# Fitting a minibinder to a DUF3173 domain

How do you hold a protein surface where greasy side chains lie among charges and exposed backbone? Carbon must fit against carbon, and any polar group that gives up water needs a partner in return. That is the problem posed by our target, a DUF3173 domain-containing protein from Bacillota.

The target sequence: MKPMVNYKDLIRLGFKEHQARDIIHQAKINLVEQGLPLYNGKRIGVVPVRAVEKIVGFPLLKDGNDSIGKD

Our 94-residue starting binder: SMSREARRALRKLRRFVRRLAKSPDSDIRDYAELLDGVYRYARRGLRGDRKIAEQAIESYKLVIDMGEEMPDPAFKRYAKIDKKVLKVIEKELQ

Here is the predicted structure of the unmutated complex.
Amino acid sequence: MKPMVNYKDLIRLGFKEHQARDIIHQAKINLVEQGLPLYNGKRIGVVPVRAVEKIVGFPLLKDGNDSIGKD
Amino acid sequence: SMSREARRALRKLRRFVRRLAKSPDSDIRDYAELLDGVYRYARRGLRGDRKIAEQAIESYKLVIDMGEEMPDPAFKRYAKIDKKVLKVIEKELQ
Repeated sequence: MKPMVNYKDLIRLGFKEHQARDIIHQAKINLVEQGLPLYNGKRIGVVPVRAVEKIVGFPLLKDGNDSIGKD
Repeated sequence: SMSREARRALRKLRRFVRRLAKSPDSDIRDYAELLDGVYRYARRGLRGDRKIAEQAIESYKLVIDMGEEMPDPAFKRYAKIDKKVLKVIEKELQ
């Protein structure tokens, strides 16, 4: 829903805690490399969701596409 | 070497960050966390590091865009404050 996420948001989406923390860490590294040095601080734990999507390779904000049961 | 107008804008941003950081709403606190990062780099940049100041400006624009996409309409009001501060910082670098 919101355009930014922290590791707790990722846990809620189904990632394990270590995965969520690693994803946030890598997103921060990537953002610093893109010229956004505010992400270089330990105090920042929230990142744009699009930076996470580039790491995991799929969208995290679904466009209201209802799931169809697949059993 | 920073102008009085820019110093006043940075103080306004710092106070705004402190106010938002106390919110019971975690989305507002997350936004405050990003704004704190912008404030720290804008202050550092305007005190003598033009590249850092330019990076702080770009960061601020992206943070404002994210705020405007938040569902809570309060973020539209926050964006108005942020845009006024951003304009002063941009003017300082001209």

Nothing here is measured experimentally; structures and binding effects alike are computational predictions. At each step, a script makes swaps in the binder, and we compare the result with the reference, the best design so far.

## Aspartate 30 to lysine, tyrosine 31 to methionine

We begin in helix 2. Asp30 forms a salt bridge with target Lys2, packs against Val46 and sits near the like-charged Asp9. Tyr31 grazes target Met4.

With both swaps built in, the target is predicted to find a looser partner. Lys30 now pairs with target Asp9 and Met31 packs on Met4, but binder Leu62 loses target Leu36. The new contacts apparently do not repay what is lost.

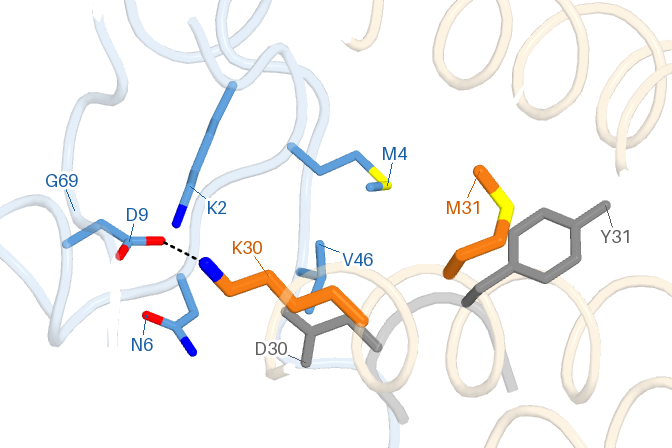
Aspartate 30 to lysine and tyrosine 31 to methionine near target Lys2, Met4 and Asp9, with old side chains gray, new ones orange and target residues blue. Here and below, any dashes link polar atoms that lie close in one sampled model; a bond that most other predictions lack is treated as absent in the text.

## Leucine 13 to phenylalanine, serine 59 to proline

Leu13, in helix 1, has no lasting target contact. Ser59, in helix 3, brushes target Leu36 and Leu38.

The predicted grip loosens. Phe13 stays off the target, while Pro59 packs on both leucines. Proline lacks a backbone hydrogen-bond donor and may strain the helix, though either swap could be responsible.

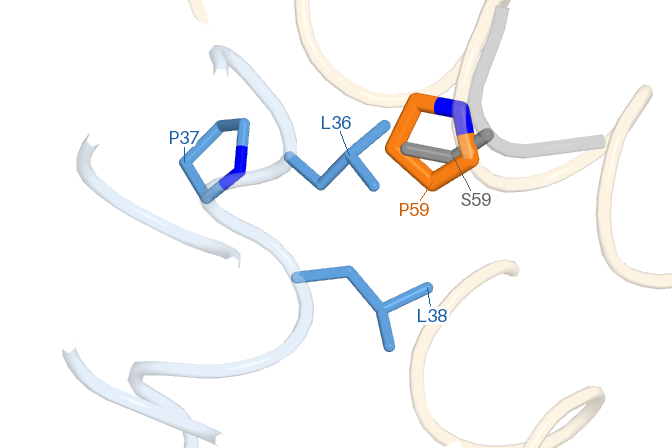
Serine 59 to proline beside target Leu36, Pro37 and Leu38.

## Glutamate 33 to aspartate, leucine 34 to threonine

Back in helix 2, Glu33 rests on target Ile44 and hydrogen-bonds to the Gly45 backbone. Leu34 packs against target Tyr39 and Val46.

Predicted affinity falls far below the reference, and no reliable bound structure emerges. Both replacements are shorter, so lost reach and lost hydrophobic packing are plausible causes.

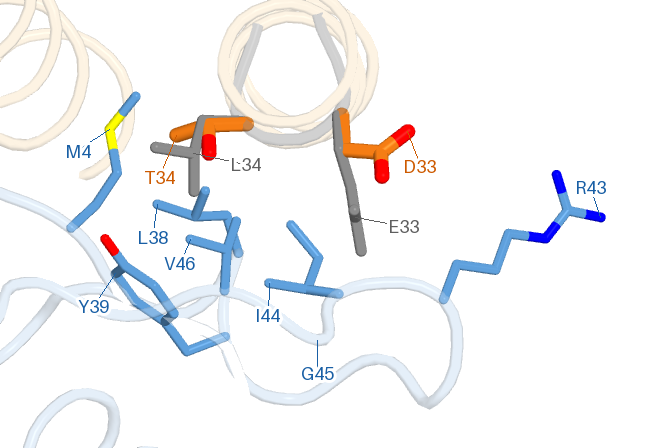
Glutamate 33 to aspartate and leucine 34 to threonine, overlaid on the reference pose near target Tyr39, Ile44, Gly45 and Val46.

## Methionine 70 to arginine

From the loop after helix 3, Met70 lies across target Lys2, Pro3 and Met4.

Put arginine here, and the target should find a much looser partner. The model cannot place the binder confidently. Probably a positive charge is unwelcome on this largely greasy patch next to a lysine.

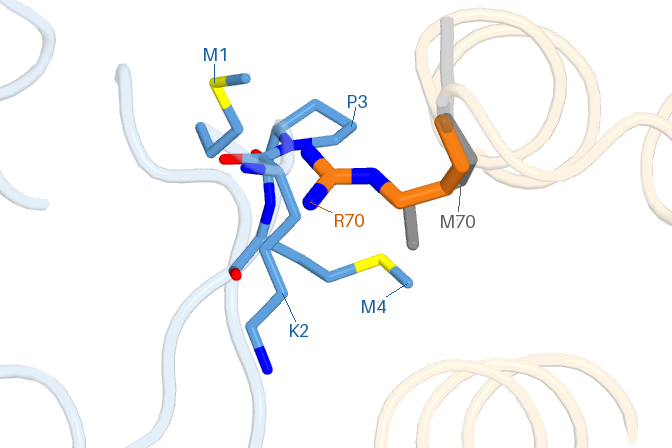
Methionine 70 to arginine, overlaid on the reference pose beside target Met1 through Met4.

## Glycine 37 to valine, tyrosine 41 to methionine

Gly37, in helix 2, just reaches target Leu38 and Ile44. A turn later, Tyr41 covers target Pro37 and Leu38 and hydrogen-bonds to the Pro37 backbone.

The computed grip loosens sharply, leaving no trustworthy pose. Valine may crowd a close approach, and methionine offers neither ring nor hydroxyl; we cannot separate these effects.

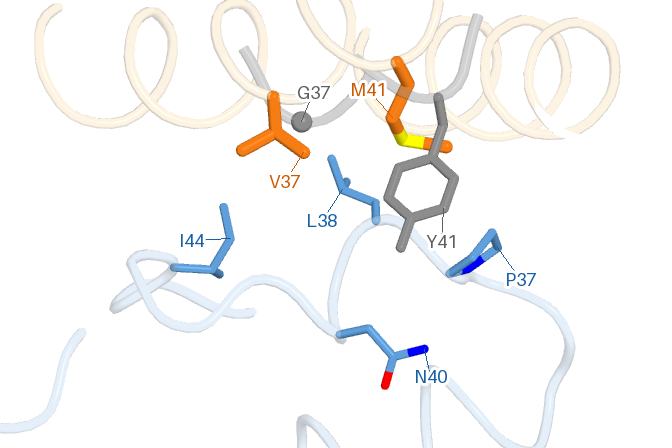
Glycine 37 to valine and tyrosine 41 to methionine near target Pro37, Leu38, Asn40 and Ile44.

## Leucine 34 to alanine

Here Leu34 alone is trimmed, where it meets target Tyr39 and Val46.

Expected affinity shows a steep decline, with no dependable docking. A methyl group presumably cannot fill leucine's space, which suggests that this packing anchors the interface.

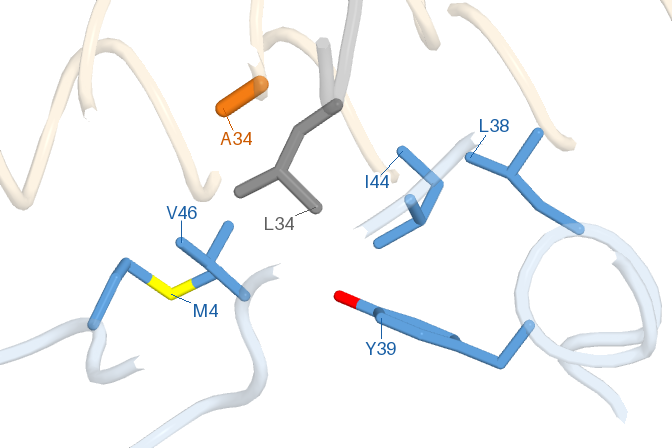
Leucine 34 to alanine facing target Met4, Tyr39 and Val46.

## Aspartate 27 to asparagine, glutamate 58 to proline

Asp27, in helix 2, makes a salt bridge with target Lys2. Glu58, in helix 3, skims target Leu36.

Given these swaps, the target is expected to find a looser partner. Asn27 keeps only a hydrogen bond to Lys2. Pro58 packs on Leu36 and binder Ser59 on target Leu38, but binder Leu62 loses its hold. The missing charge or a distorted helix could explain the decline.

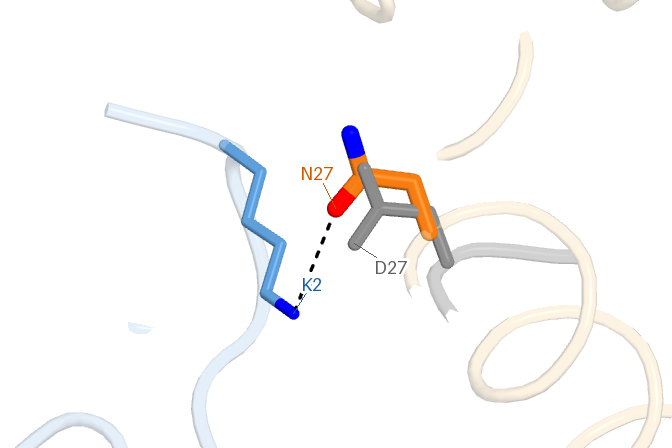
Aspartate 27 to asparagine beside target Lys2.

## Glutamine 55 to arginine, glutamate 58 to asparagine

Along helix 3, Gln55 lies against target Gly35 and Pro37, and Glu58 lightly touches Leu36.

The modelled grip weakens, although both new residues keep those contacts. Elsewhere, binder Asp30 gains a hydrogen bond to target Asn6, while binder Met66 slips off target Met4. That lost packing may matter, but the contacts give no clear answer.

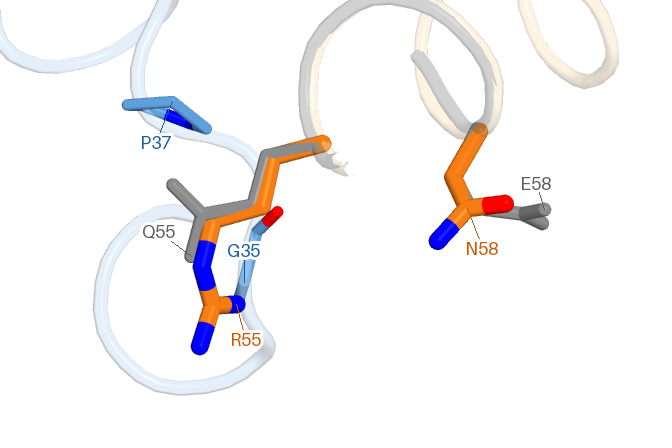
Glutamine 55 to arginine and glutamate 58 to asparagine, with target Gly35 and Pro37.

## Glutamate 33 to glutamine, isoleucine 89 to leucine

Glu33, remember, meets target Ile44 and the Gly45 backbone. Ile89, in helix 4, makes no steady target contact.

Predicted affinity improves greatly, and this becomes our reference. Gln33 keeps the backbone bond, and Leu89 stays off the interface. Binder Asp30 trades its Lys2 salt bridge for a hydrogen bond to target Asn6, and binder Arg40 no longer sits near the like-charged target Arg43. A neutral amide may be cheaper to bury than a carboxylate, though Leu89 could also help through the fold.

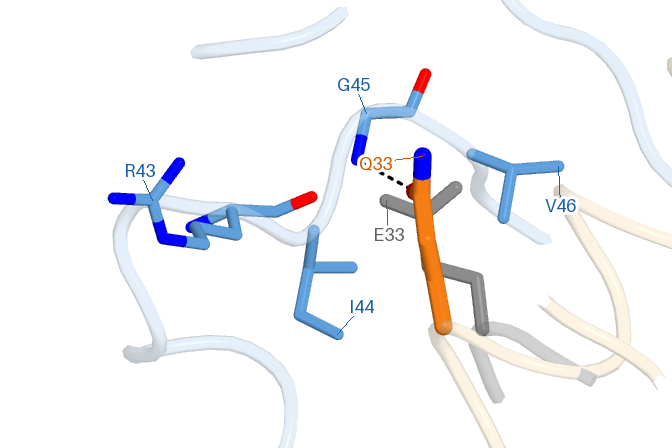
Glutamate 33 to glutamine near target Arg43, Ile44, Gly45 and Val46.

## Leucine 34 to isoleucine, serine 59 to valine

In this reference, Leu34 contacts target Met4, Tyr39 and Val46, while Ser59 grazes target Leu36 and Leu38.

With this pair installed, the target is predicted to find a far looser partner. No convincing complex forms in the model. Both newcomers branch close to the backbone, which may suit neither the helices nor the available space.

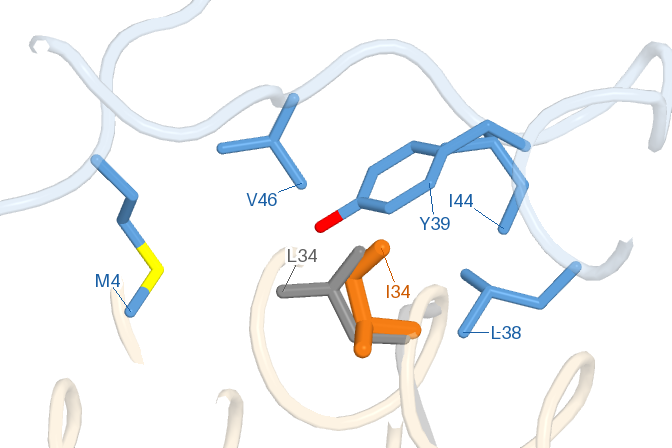
Leucine 34 to isoleucine, overlaid on the reference pose near target Met4, Tyr39 and Val46.

## Glutamine 33 to aspartate, tyrosine 41 to isoleucine

Gln33 bonds to the backbone of target Gly45. Tyr41 bonds to that of target Pro37 and packs on Pro37 and Leu38.

The predicted grip slackens greatly. Asp33 finds a salt bridge with target Arg43 and Ile41 retains the packing, but both backbone bonds vanish, and binder Met66 leaves target Pro3. The new charge pair seems poor compensation.

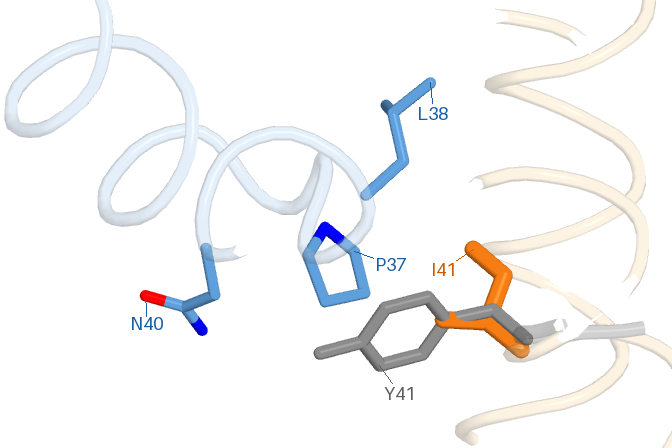
Tyrosine 41 to isoleucine beside target Pro37, Leu38 and Asn40.

## Aspartate 65 to glutamate, glycine 67 to alanine

Both sit in helix 3. Asp65 has no regular target contact, and Gly67 only brushes target Met4.

Computed affinity rises, so we carry both swaps forward. Neither new residue steadily touches the target, and binder Arg40 even returns toward target Arg43. Contacts do not explain the gain; perhaps these better helix formers steady the binder.

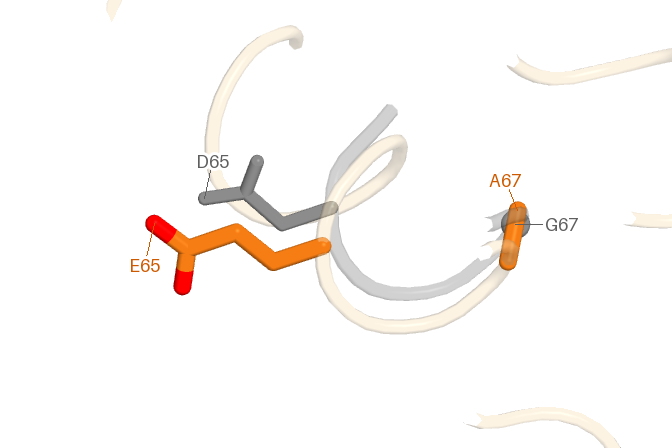
Aspartate 65 to glutamate and glycine 67 to alanine, with no target residue near enough to draw.

## Leucine 34 to phenylalanine

Now an aromatic ring replaces Leu34 against target Tyr39 and Val46.

The target should find this a much looser partner, and the model gives no credible pose. Since alanine also fares badly, this spot appears to need a particular size and shape.

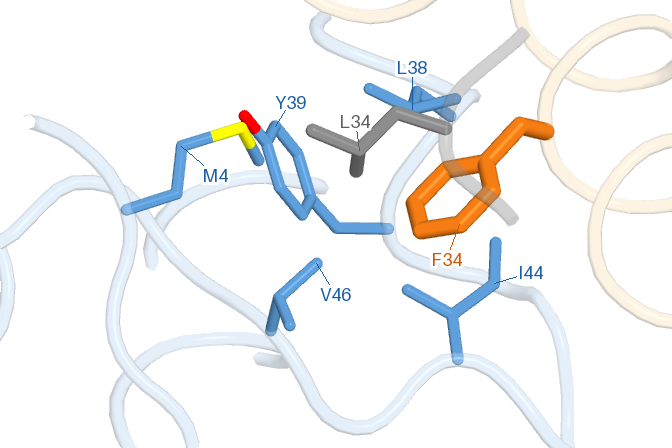
Leucine 34 to phenylalanine facing target Met4, Tyr39 and Val46.

## Glutamate 69 to arginine

Glu69, at the end of helix 3, leans on target Pro3.

The predicted grip neither tightens nor loosens appreciably, so the reference stays. Arg69 leans on the same proline, suggesting that the side chain's carbon stem matters more than its charge.

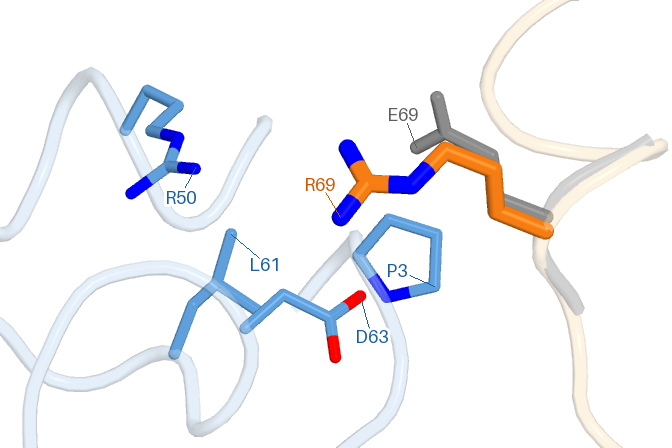
Glutamate 69 to arginine with target Pro3, Arg50, Leu61 and Asp63.

## Glutamine 33 to tyrosine, methionine 66 to phenylalanine

Gln33 here touches target Ile44 and bonds to the Gly45 backbone. Met66, in helix 3, packs on target Pro3 and Pro48.

Expected affinity drops far below the reference, and the binder's placement becomes uncertain. Either rigid ring might be too bulky for a space that a flexible chain occupied.

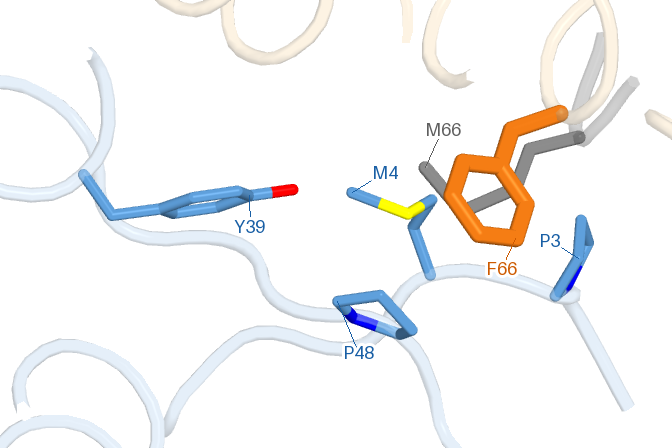
Methionine 66 to phenylalanine among target Pro3, Met4, Tyr39 and Pro48.

## Leucine 34 to isoleucine, methionine 70 to phenylalanine

Leu34 rests on target Tyr39 and Val46, and Met70 on target Lys2, Pro3 and Met4.

Make both swaps, and the target is predicted to find a far looser partner. Yet Phe70 keeps its neighbors, and Ile34 adds target Met4, Leu38 and Ile44. The contacts leave this unexplained: touching more residues need not mean fitting better.

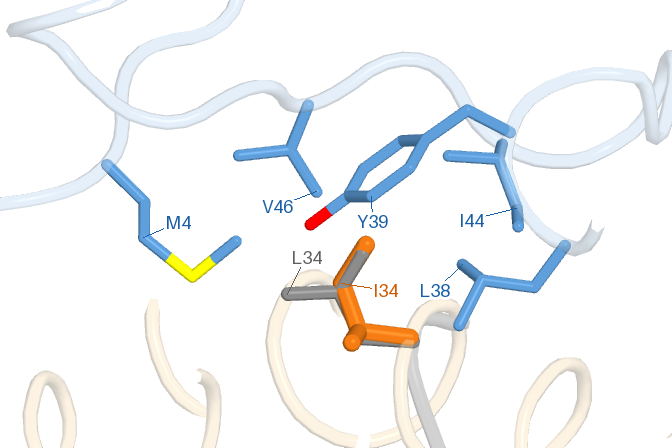
Leucine 34 to isoleucine among target Met4, Leu38, Tyr39, Ile44 and Val46.

## Leucine 62 to valine

Leu62 reaches from helix 3 to target Leu36.

The modelled grip loosens greatly. Val62 makes no lasting target contact, probably because it is too short to reach that leucine.

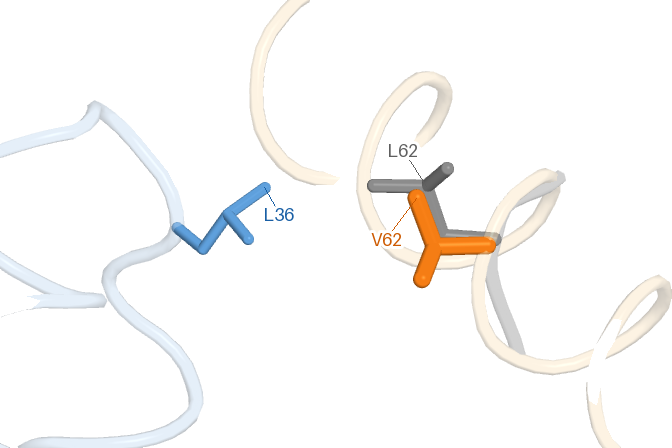
Leucine 62 to valine opposite target Leu36.

## Serine 59 to glycine

This swap removes the side chain of Ser59, which skims target Leu36 and Leu38.

Predicted affinity improves, giving us a new reference. Gly59 still only grazes the leucines, but binder Val38 now packs on target Leu38, and binder Tyr41 shifts its hydrogen bond from the Pro37 backbone to target Asn40. The extra room may let the surfaces settle together, consistent with the declines in variants carrying proline or valine here.

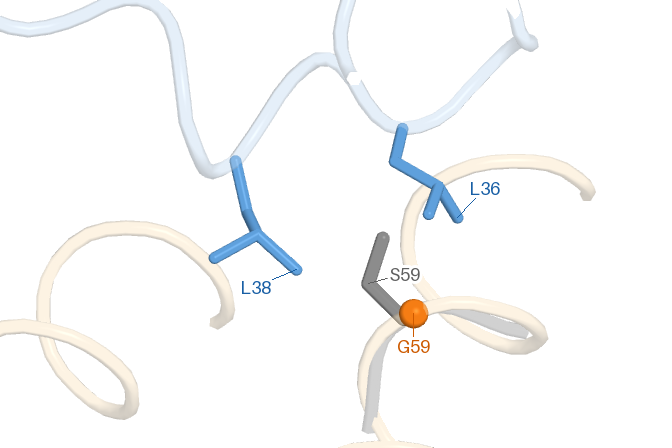
Serine 59 to glycine beside target Leu36 and Leu38.

## Tyrosine 31 to glutamate

Tyr31, in helix 2, has only a glancing contact with target Met4.

With glutamate here, the target is expected to find a looser partner. Glu31 makes no steady contact. Binder Gln33 gains packing on target Arg43, but binder Val38 loses target Leu38 and Met70 loses target Met4. The tyrosine may be bracing its neighbors.

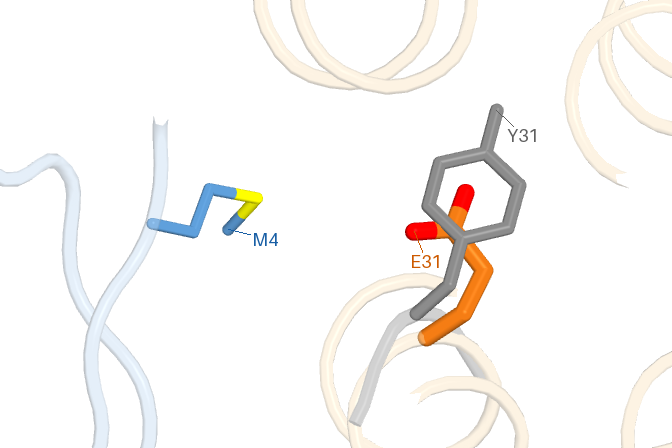
Tyrosine 31 to glutamate near target Met4.

## What this target asks of a binder

The best design carries glutamate 33 to glutamine, serine 59 to glycine, aspartate 65 to glutamate, glycine 67 to alanine and isoleucine 89 to leucine. It has a confidently modelled interface and is predicted to bind far better than the start.

Its sequence: SMSREARRALRKLRRFVRRLAKSPDSDIRDYAQLLDGVYRYARRGLRGDRKIAEQAIEGYKLVIEMAEEMPDPAFKRYAKIDKKVLKVLEKELQ

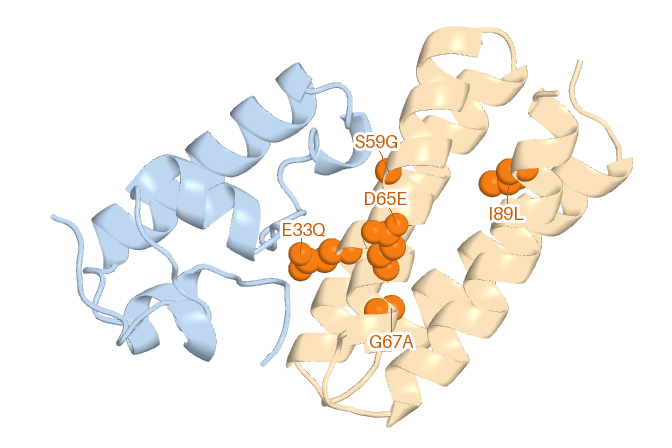
The final complex, with the target pale blue, the binder pale orange and side chains that differ from the start as orange spheres.

The predictions favor closely fitted hydrophobic packing: binder Leu34 against target Met4, Tyr39 and Val46, binder Leu62 against Leu36, and flexible Met66 and Met70 over target Pro3 and Met4. Binder Tyr41 covers target Pro37 and Leu38, with Val38 given room to join in when position 59 is glycine.

Around that core, they favor binder Gln33 bonding to the target's Gly45 backbone, Asp27 pairing with target Lys2, and Asp30 bonding to target Asn6, although these positions were changed only in paired swaps. Binder position 69 accepts either charge.

They argue against resizing Leu34, shortening Leu62, and placing arginine at 70 or glutamate at 31. With less certainty, they also discourage proline in helix 3 and trading backbone hydrogen bonds for a new salt bridge.